# Reading a nanobody interface with TnpV, change by change

The starting design is a 118-residue nanobody (VHH) modelled against a TnpV protein from Propionibacteriaceae, whose sequence here may be just one domain. It sits across a target loop, with CDR3 reaching over to the neighbouring helices.

Target sequence: MTAIAHRPADQFSVQVFVPQGWPEAVQAPGTPDWEESATSWLLGCCPSDYRDYPVLHRHPGILARFAADFVERQIQASRELRSNDQPSLLDEEAAELHLLATRKAVALVEEALRGKIFIRSTRR

Starting nanobody: QGQLVESGGGLVQPGGSLRLSCADAGDNFGDYVMAWYRQAPGKERELVARIFTSGYTEYADFVKGRFTISRDNAKSTLYLQMNSLKPEDTAMYYCARLGDGPANYRYWGQGTRVTVSA

All structures and binding outcomes here are computer predictions, not measurements. Numbering runs sequentially along each chain and follows no antibody scheme.

In CDR2, the binder's F52 lies against target A25, V26 and Q27. Binder S54 hydrogen-bonds to that same Q27, and binder Y56 covers target Q27, T31 and P32. From CDR1, V33 rests on target A25. Target E24 takes a hydrogen bond from framework Y37, a packing contact from L98 in CDR3 and a salt bridge from R106 in the same loop. Binder P102 meets the helices at target C45 and T102, and framework D61 hydrogen-bonds to target Q15.

Each step alters the best design so far, called the template, and is judged against it. Changes are always in the binder.

## Step 1: G55D

Judged against the template, the G55D variant's predicted hold on the target is far looser. G55, in CDR2, has no lasting contact with the target, and the variant cannot be placed reliably, so contacts don't explain the loss. One possibility is that the loop needs a backbone shape that glycine adopts more easily than aspartate. G55 stays.

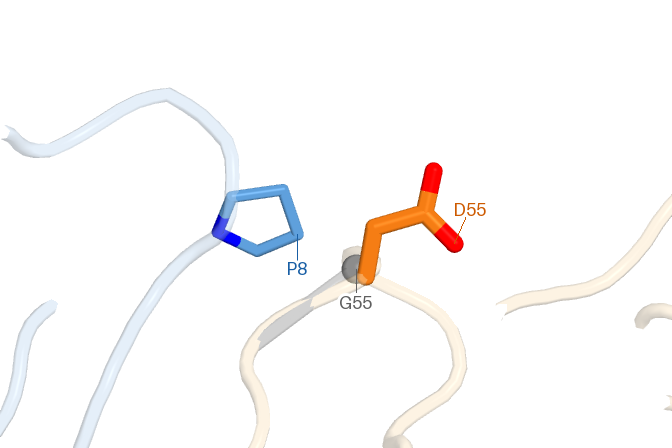
G55D near target P8, with the variant laid onto the earlier pose; in close-ups, the old side chain is gray, the new one orange and target residues blue. The close-ups each come from a single predicted structure, whose polar contacts are dashed; some don't hold up in repeat predictions, and the text doesn't count them.

## Step 2: R50K+F52L

The binder is altered by R50K+F52L, and its modelled grip loosens sharply. Both positions are in CDR2, where R50 only grazes target E24 and F52 lies along target A25, V26 and Q27. The variant has no trustworthy bound arrangement. Losing the broad aromatic ring is a plausible cause, but this pair alone cannot separate the two changes. Neither is kept.

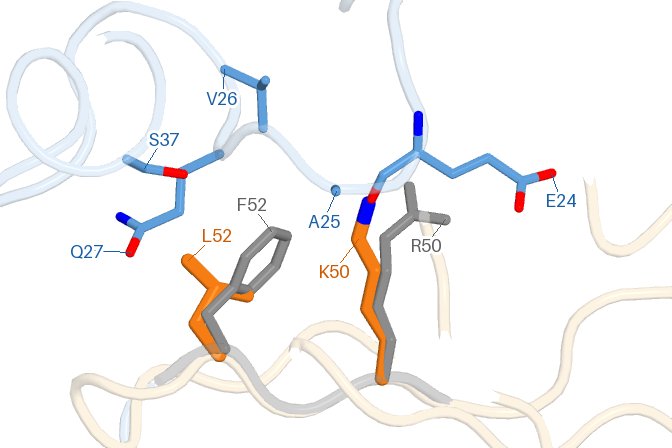
R50K+F52L laid onto the earlier pose, with target E24, A25, V26, Q27 and S37.

## Step 3: T53K+N104G

The T53K+N104G variant shows improved predicted binding. In CDR2, T53 has no stable partner, whereas the longer lysine reaches target S40, on a helix, and hydrogen-bonds to it. In CDR3, N104 brushes target H98, and glycine gives up that contact. The binder also repositions, and its D100 gains a hydrogen bond to target S40.

A serine hydroxyl can both donate and accept hydrogen bonds, so lysine and aspartate are reasonable partners for it. Glycine may also help CDR3 settle, and the credit cannot be divided. This variant becomes the template.

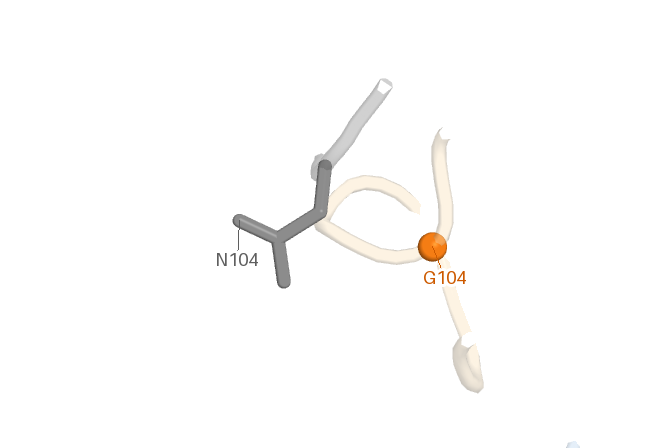
N104G, with the old binder laid onto the new pose and no target residue close enough to draw.

## Step 4: D31S

With D31S, the binder is predicted to bind about as strongly as the template. Neither aspartate nor serine at this CDR1 position keeps contact with the target, which suggests that the charge matters little here. The binder moves and gains a backbone-to-backbone hydrogen bond between its G101 and target W41, with no net benefit. The template keeps D31.

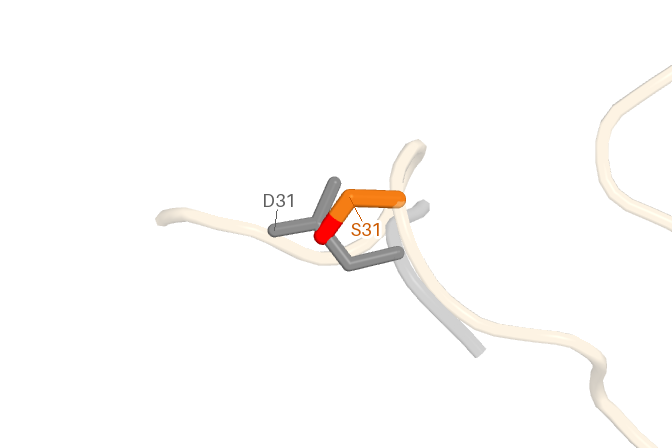
D31S, with no target residue near enough to be shown.

## Step 5: G101E

The G101E variant is expected to bind the target far worse. G101, in CDR3, sits lightly against target W41, G44 and C45. With glutamate there, the binder sits differently: a hydrogen bond involving backbone links the new residue to target H98, while binder D100 loses its bond to target S40. A long, charged side chain probably fits poorly where the loop passes so close to a helix. The change is dropped.

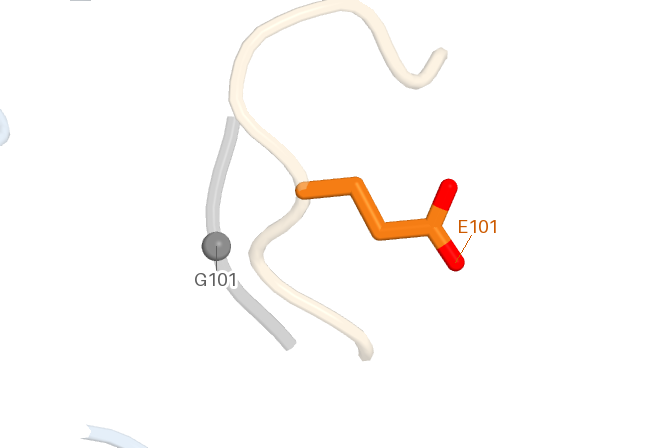
G101E, with the old binder overlaid on the new pose and no target residue within drawing range.

## Step 6: F52L

Compared with the template, the F52L variant's computed hold is much looser. Phenylalanine spans target A25, V26 and Q27, and with leucine no dependable placement emerges. This time R50 is intact, so F52L is damaging by itself, although the effect of R50K remains unknown. Leucine is hydrophobic too, which suggests that this stretch of target loop needs the size or flat face of the ring. F52 stays.

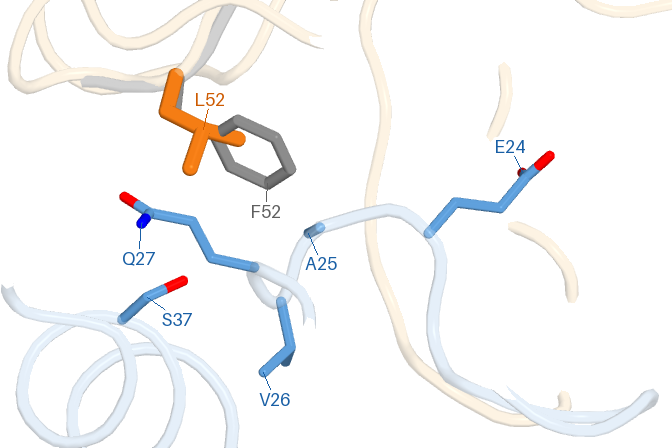
F52L laid onto the earlier pose, beside target E24 through Q27 and S37.

## Step 7: L98K

Changing the binder by L98K greatly loosens its predicted grip. L98, in CDR3, rests against target E24, and the lysine variant finds no convincing position on the target. Lysine beside glutamate may look attractive, but that glutamate already pairs with binder R106. Another positive charge may crowd the arrangement while removing useful nonpolar packing. The template keeps leucine.

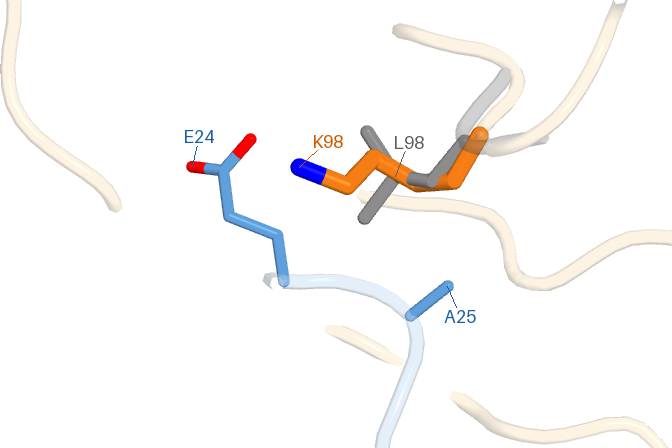
L98K laid onto the earlier pose, with target E24 and A25.

## Step 8: Y56K

The Y56K variant shows greatly reduced binding in the prediction. The CDR2 tyrosine covers target Q27, T31 and P32, whereas lysine, in a displaced binder, retains only Q27. Aromatic rings often stack well against proline, and a narrow, flexible side chain probably cannot replace that surface. Y56 is retained.

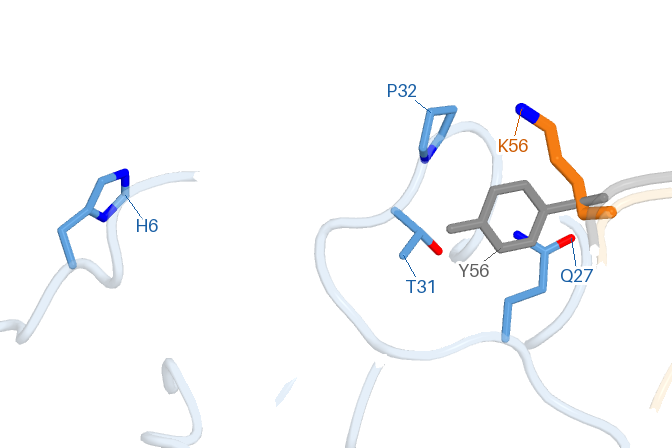
Y56K with target H6, Q27, T31 and P32.

## Step 9: G101A+P102V

With G101A+P102V, the binder is predicted to bind more weakly than the template. Alanine makes fuller contact with target W41 and C45 than glycine does, while valine meets target G44 in place of proline's partners, C45 and T102. As the binder readjusts, its D100 loses both the hydrogen bond to target S40 and its contact with target W41. Those losses may outweigh the new packing, though neither change can be blamed alone. Both are discarded.

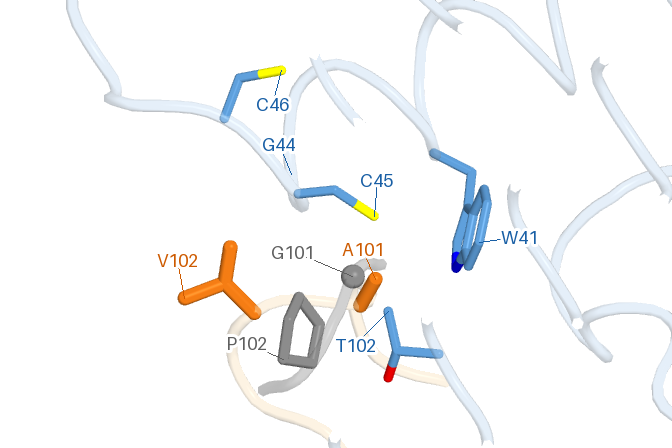
G101A+P102V with target W41, G44, C45, C46 and T102.

## Step 10: K53R

The K53R variant is expected to bind about as well as the template. Lysine's hydrogen bond to target S40 gives way to glancing contacts between arginine and target A25 and S40. Meanwhile the binder resettles, and its G101 gains a backbone-to-backbone bond with target W41. The gain may offset the loss, or either long, basic side chain may simply do here. K53 stays.

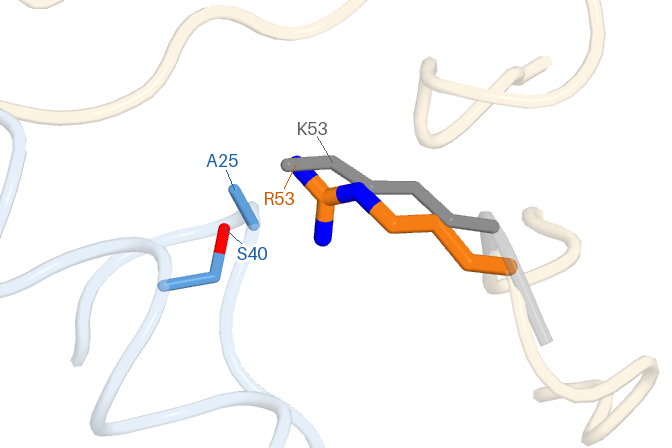
K53R beside target A25 and S40.

## Step 11: F52Q+D100M

Set against the template, the F52Q+D100M variant's modelled hold is far looser. Glutamine removes the ring lying along target A25, V26 and Q27. Methionine replaces an aspartate that hydrogen-bonds to target S40 and leans on target W41. No reliable complex is obtained. The result agrees with the earlier sensitivity of binder F52, but it leaves the separate cost of D100M unknown. Neither change is carried forward.

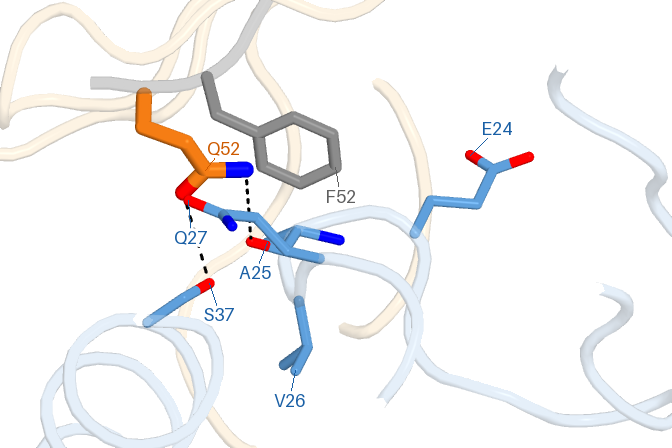
F52Q with target E24, A25, V26, Q27 and S37.

## Step 12: R106H

The binder is altered by R106H, and its predicted grip loosens. The CDR3 arginine forms a salt bridge with target E24, while histidine makes a hydrogen bond to it from an adjusted binding position. Histidine is shorter and mostly uncharged at neutral pH, so the likely cost is the lost charge pairing. The template keeps R106.

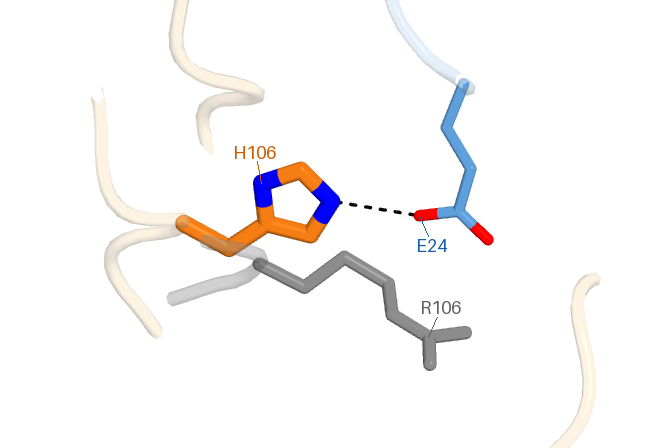
R106H beside target E24.

## Step 13: G101M

The G101M variant shows reduced computed binding. Methionine presses against target G44, where glycine only skims target W41, G44 and C45. The binder moves, bringing its E58 against target I4 and its A103 against target T102, but its D100 lets go of target S40 and W41. Since methionine is uncharged, bulk alone seems enough to disturb this part of CDR3. The change is not kept.

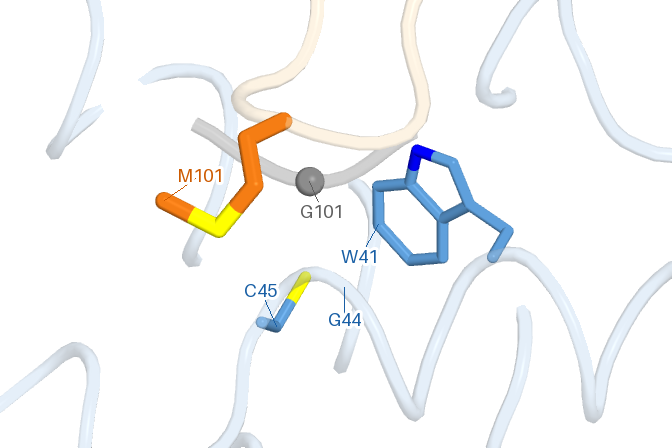
G101M with target W41, G44 and C45.

## Step 14: G101D

With G101D, the binder is predicted to bind far more weakly than the template. Like glutamate, aspartate trades glycine's light contact with the helix for a hydrogen bond to target H98 that involves backbone. In the altered complex, binder D100 comes away from target W41. Both acids fare worse than methionine, suggesting that negative charge adds a penalty to that of size. G101 stays.

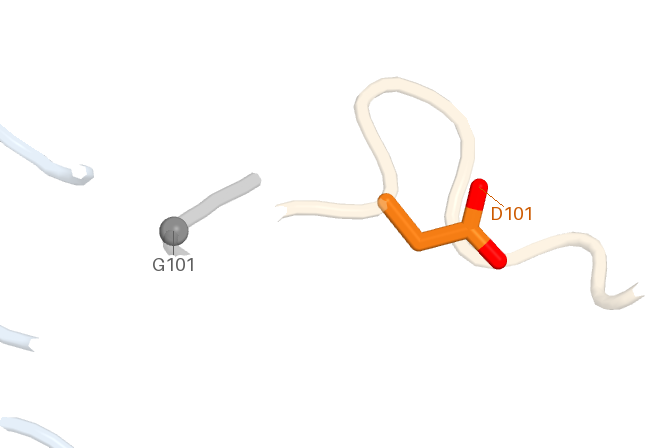
G101D, with the old binder laid onto the new pose and no target residue near enough to draw.

## Step 15: D100P+Y105L

The D100P+Y105L variant is expected to bind the target worse. Proline only brushes target S40, W41 and G44, without aspartate's hydrogen bond or closer packing. Further along CDR3, Y105 lies against target H98, a contact that leucine fails to keep. The binder also shifts, and its K53 loses the bond to target S40. Either the lost bonds to that serine or the lost ring could be responsible, and the template is unchanged.

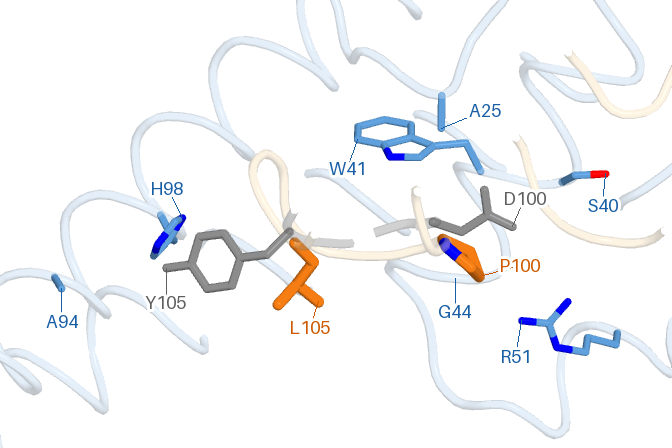
D100P+Y105L with target residues including S40, W41, G44 and H98.

## Step 16: K53S+Y105L

Relative to the template, the K53S+Y105L variant's predicted hold is much looser. Serine loses lysine's hydrogen bond to target S40, probably for lack of reach. Leucine again has no lasting contact in place of tyrosine's with target H98, and the binder changes position. Both pairs containing Y105L do poorly, but each also disturbs bonding to target S40, so the tyrosine's own share is unresolved. Neither change is adopted.

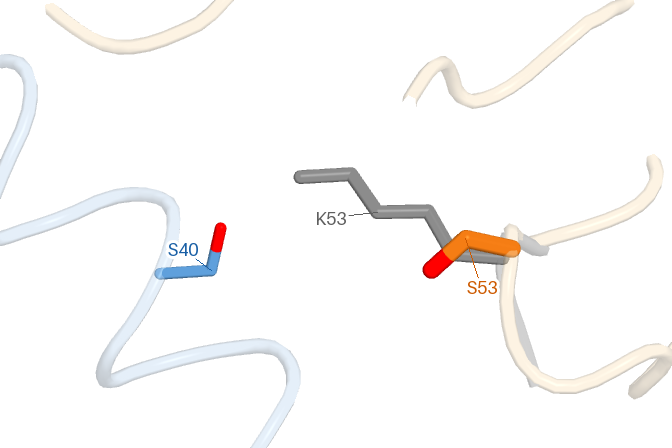
K53S beside target S40.

## Step 17: P102L

Changing the binder by P102L tightens its modelled grip. Leucine keeps proline's contacts with target C45 and T102. With the binder reseated, it adds a backbone-to-backbone hydrogen bond with target G44 and another bond involving backbone with target H98.

Proline has no backbone NH to donate and restricts the loop's shape, so leucine may free the main chain to bond while still supplying nonpolar surface. Removing proline is no guarantee, since the valine variant did worse, although it also carried G101A. P102L joins the template.

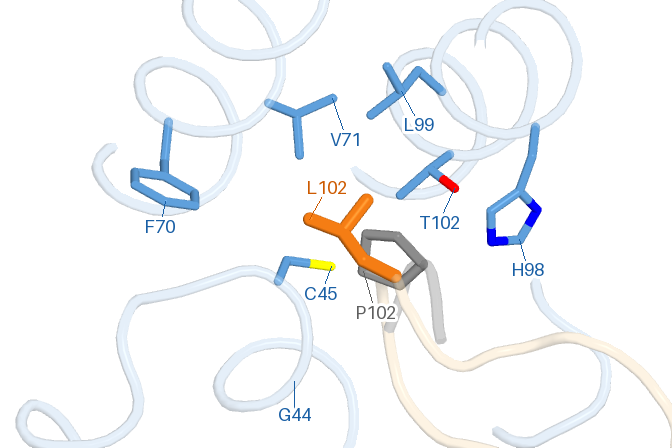
P102L with target G44, C45, F70, V71, H98, L99 and T102.

## The resulting design: T53K+P102L+N104G

The best design overall carries T53K+P102L+N104G. It is predicted to bind far better than the starting nanobody, with moderate confidence in the modelled interface.

Final sequence: QGQLVESGGGLVQPGGSLRLSCADAGDNFGDYVMAWYRQAPGKERELVARIFKSGYTEYADFVKGRFTISRDNAKSTLYLQMNSLKPEDTAMYYCARLGDGLAGYRYWGQGTRVTVSA

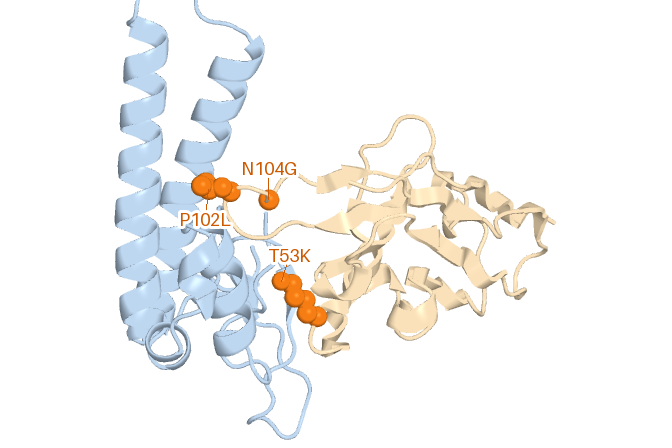
The whole final complex, with the target pale blue, the binder pale orange and the side chains that differ from the start as orange spheres.

## What this target wants from a binder

Along the target loop from E24 to P32, the predictions favor aromatic side chains at binder positions 52 and 56, with V33 and S54 making supporting contacts. Around target E24, they favor a nonpolar leucine at binder position 98 and a salt-bridging arginine at 106, alongside the hydrogen bond from framework Y37.

On the helices, they favor hydrogen-bond partners for target S40, supplied by binder K53 and D100, although arginine does about as well at 53. Binder position 101 is best left as glycine, whose backbone bonds to target W41 in the final model. Leucine at binder position 102 combines nonpolar packing with backbone hydrogen bonds. Binder Y105 against target H98 and glycine at binder position 104 belong to the favored design, but neither is tested alone.

The predictions argue against removing the binder's rings at 52 and 56, putting lysine at 98, or giving up the charge pair at 106. They also disfavor aspartate in place of binder G55, and a bulky or especially an acidic side chain in place of binder G101.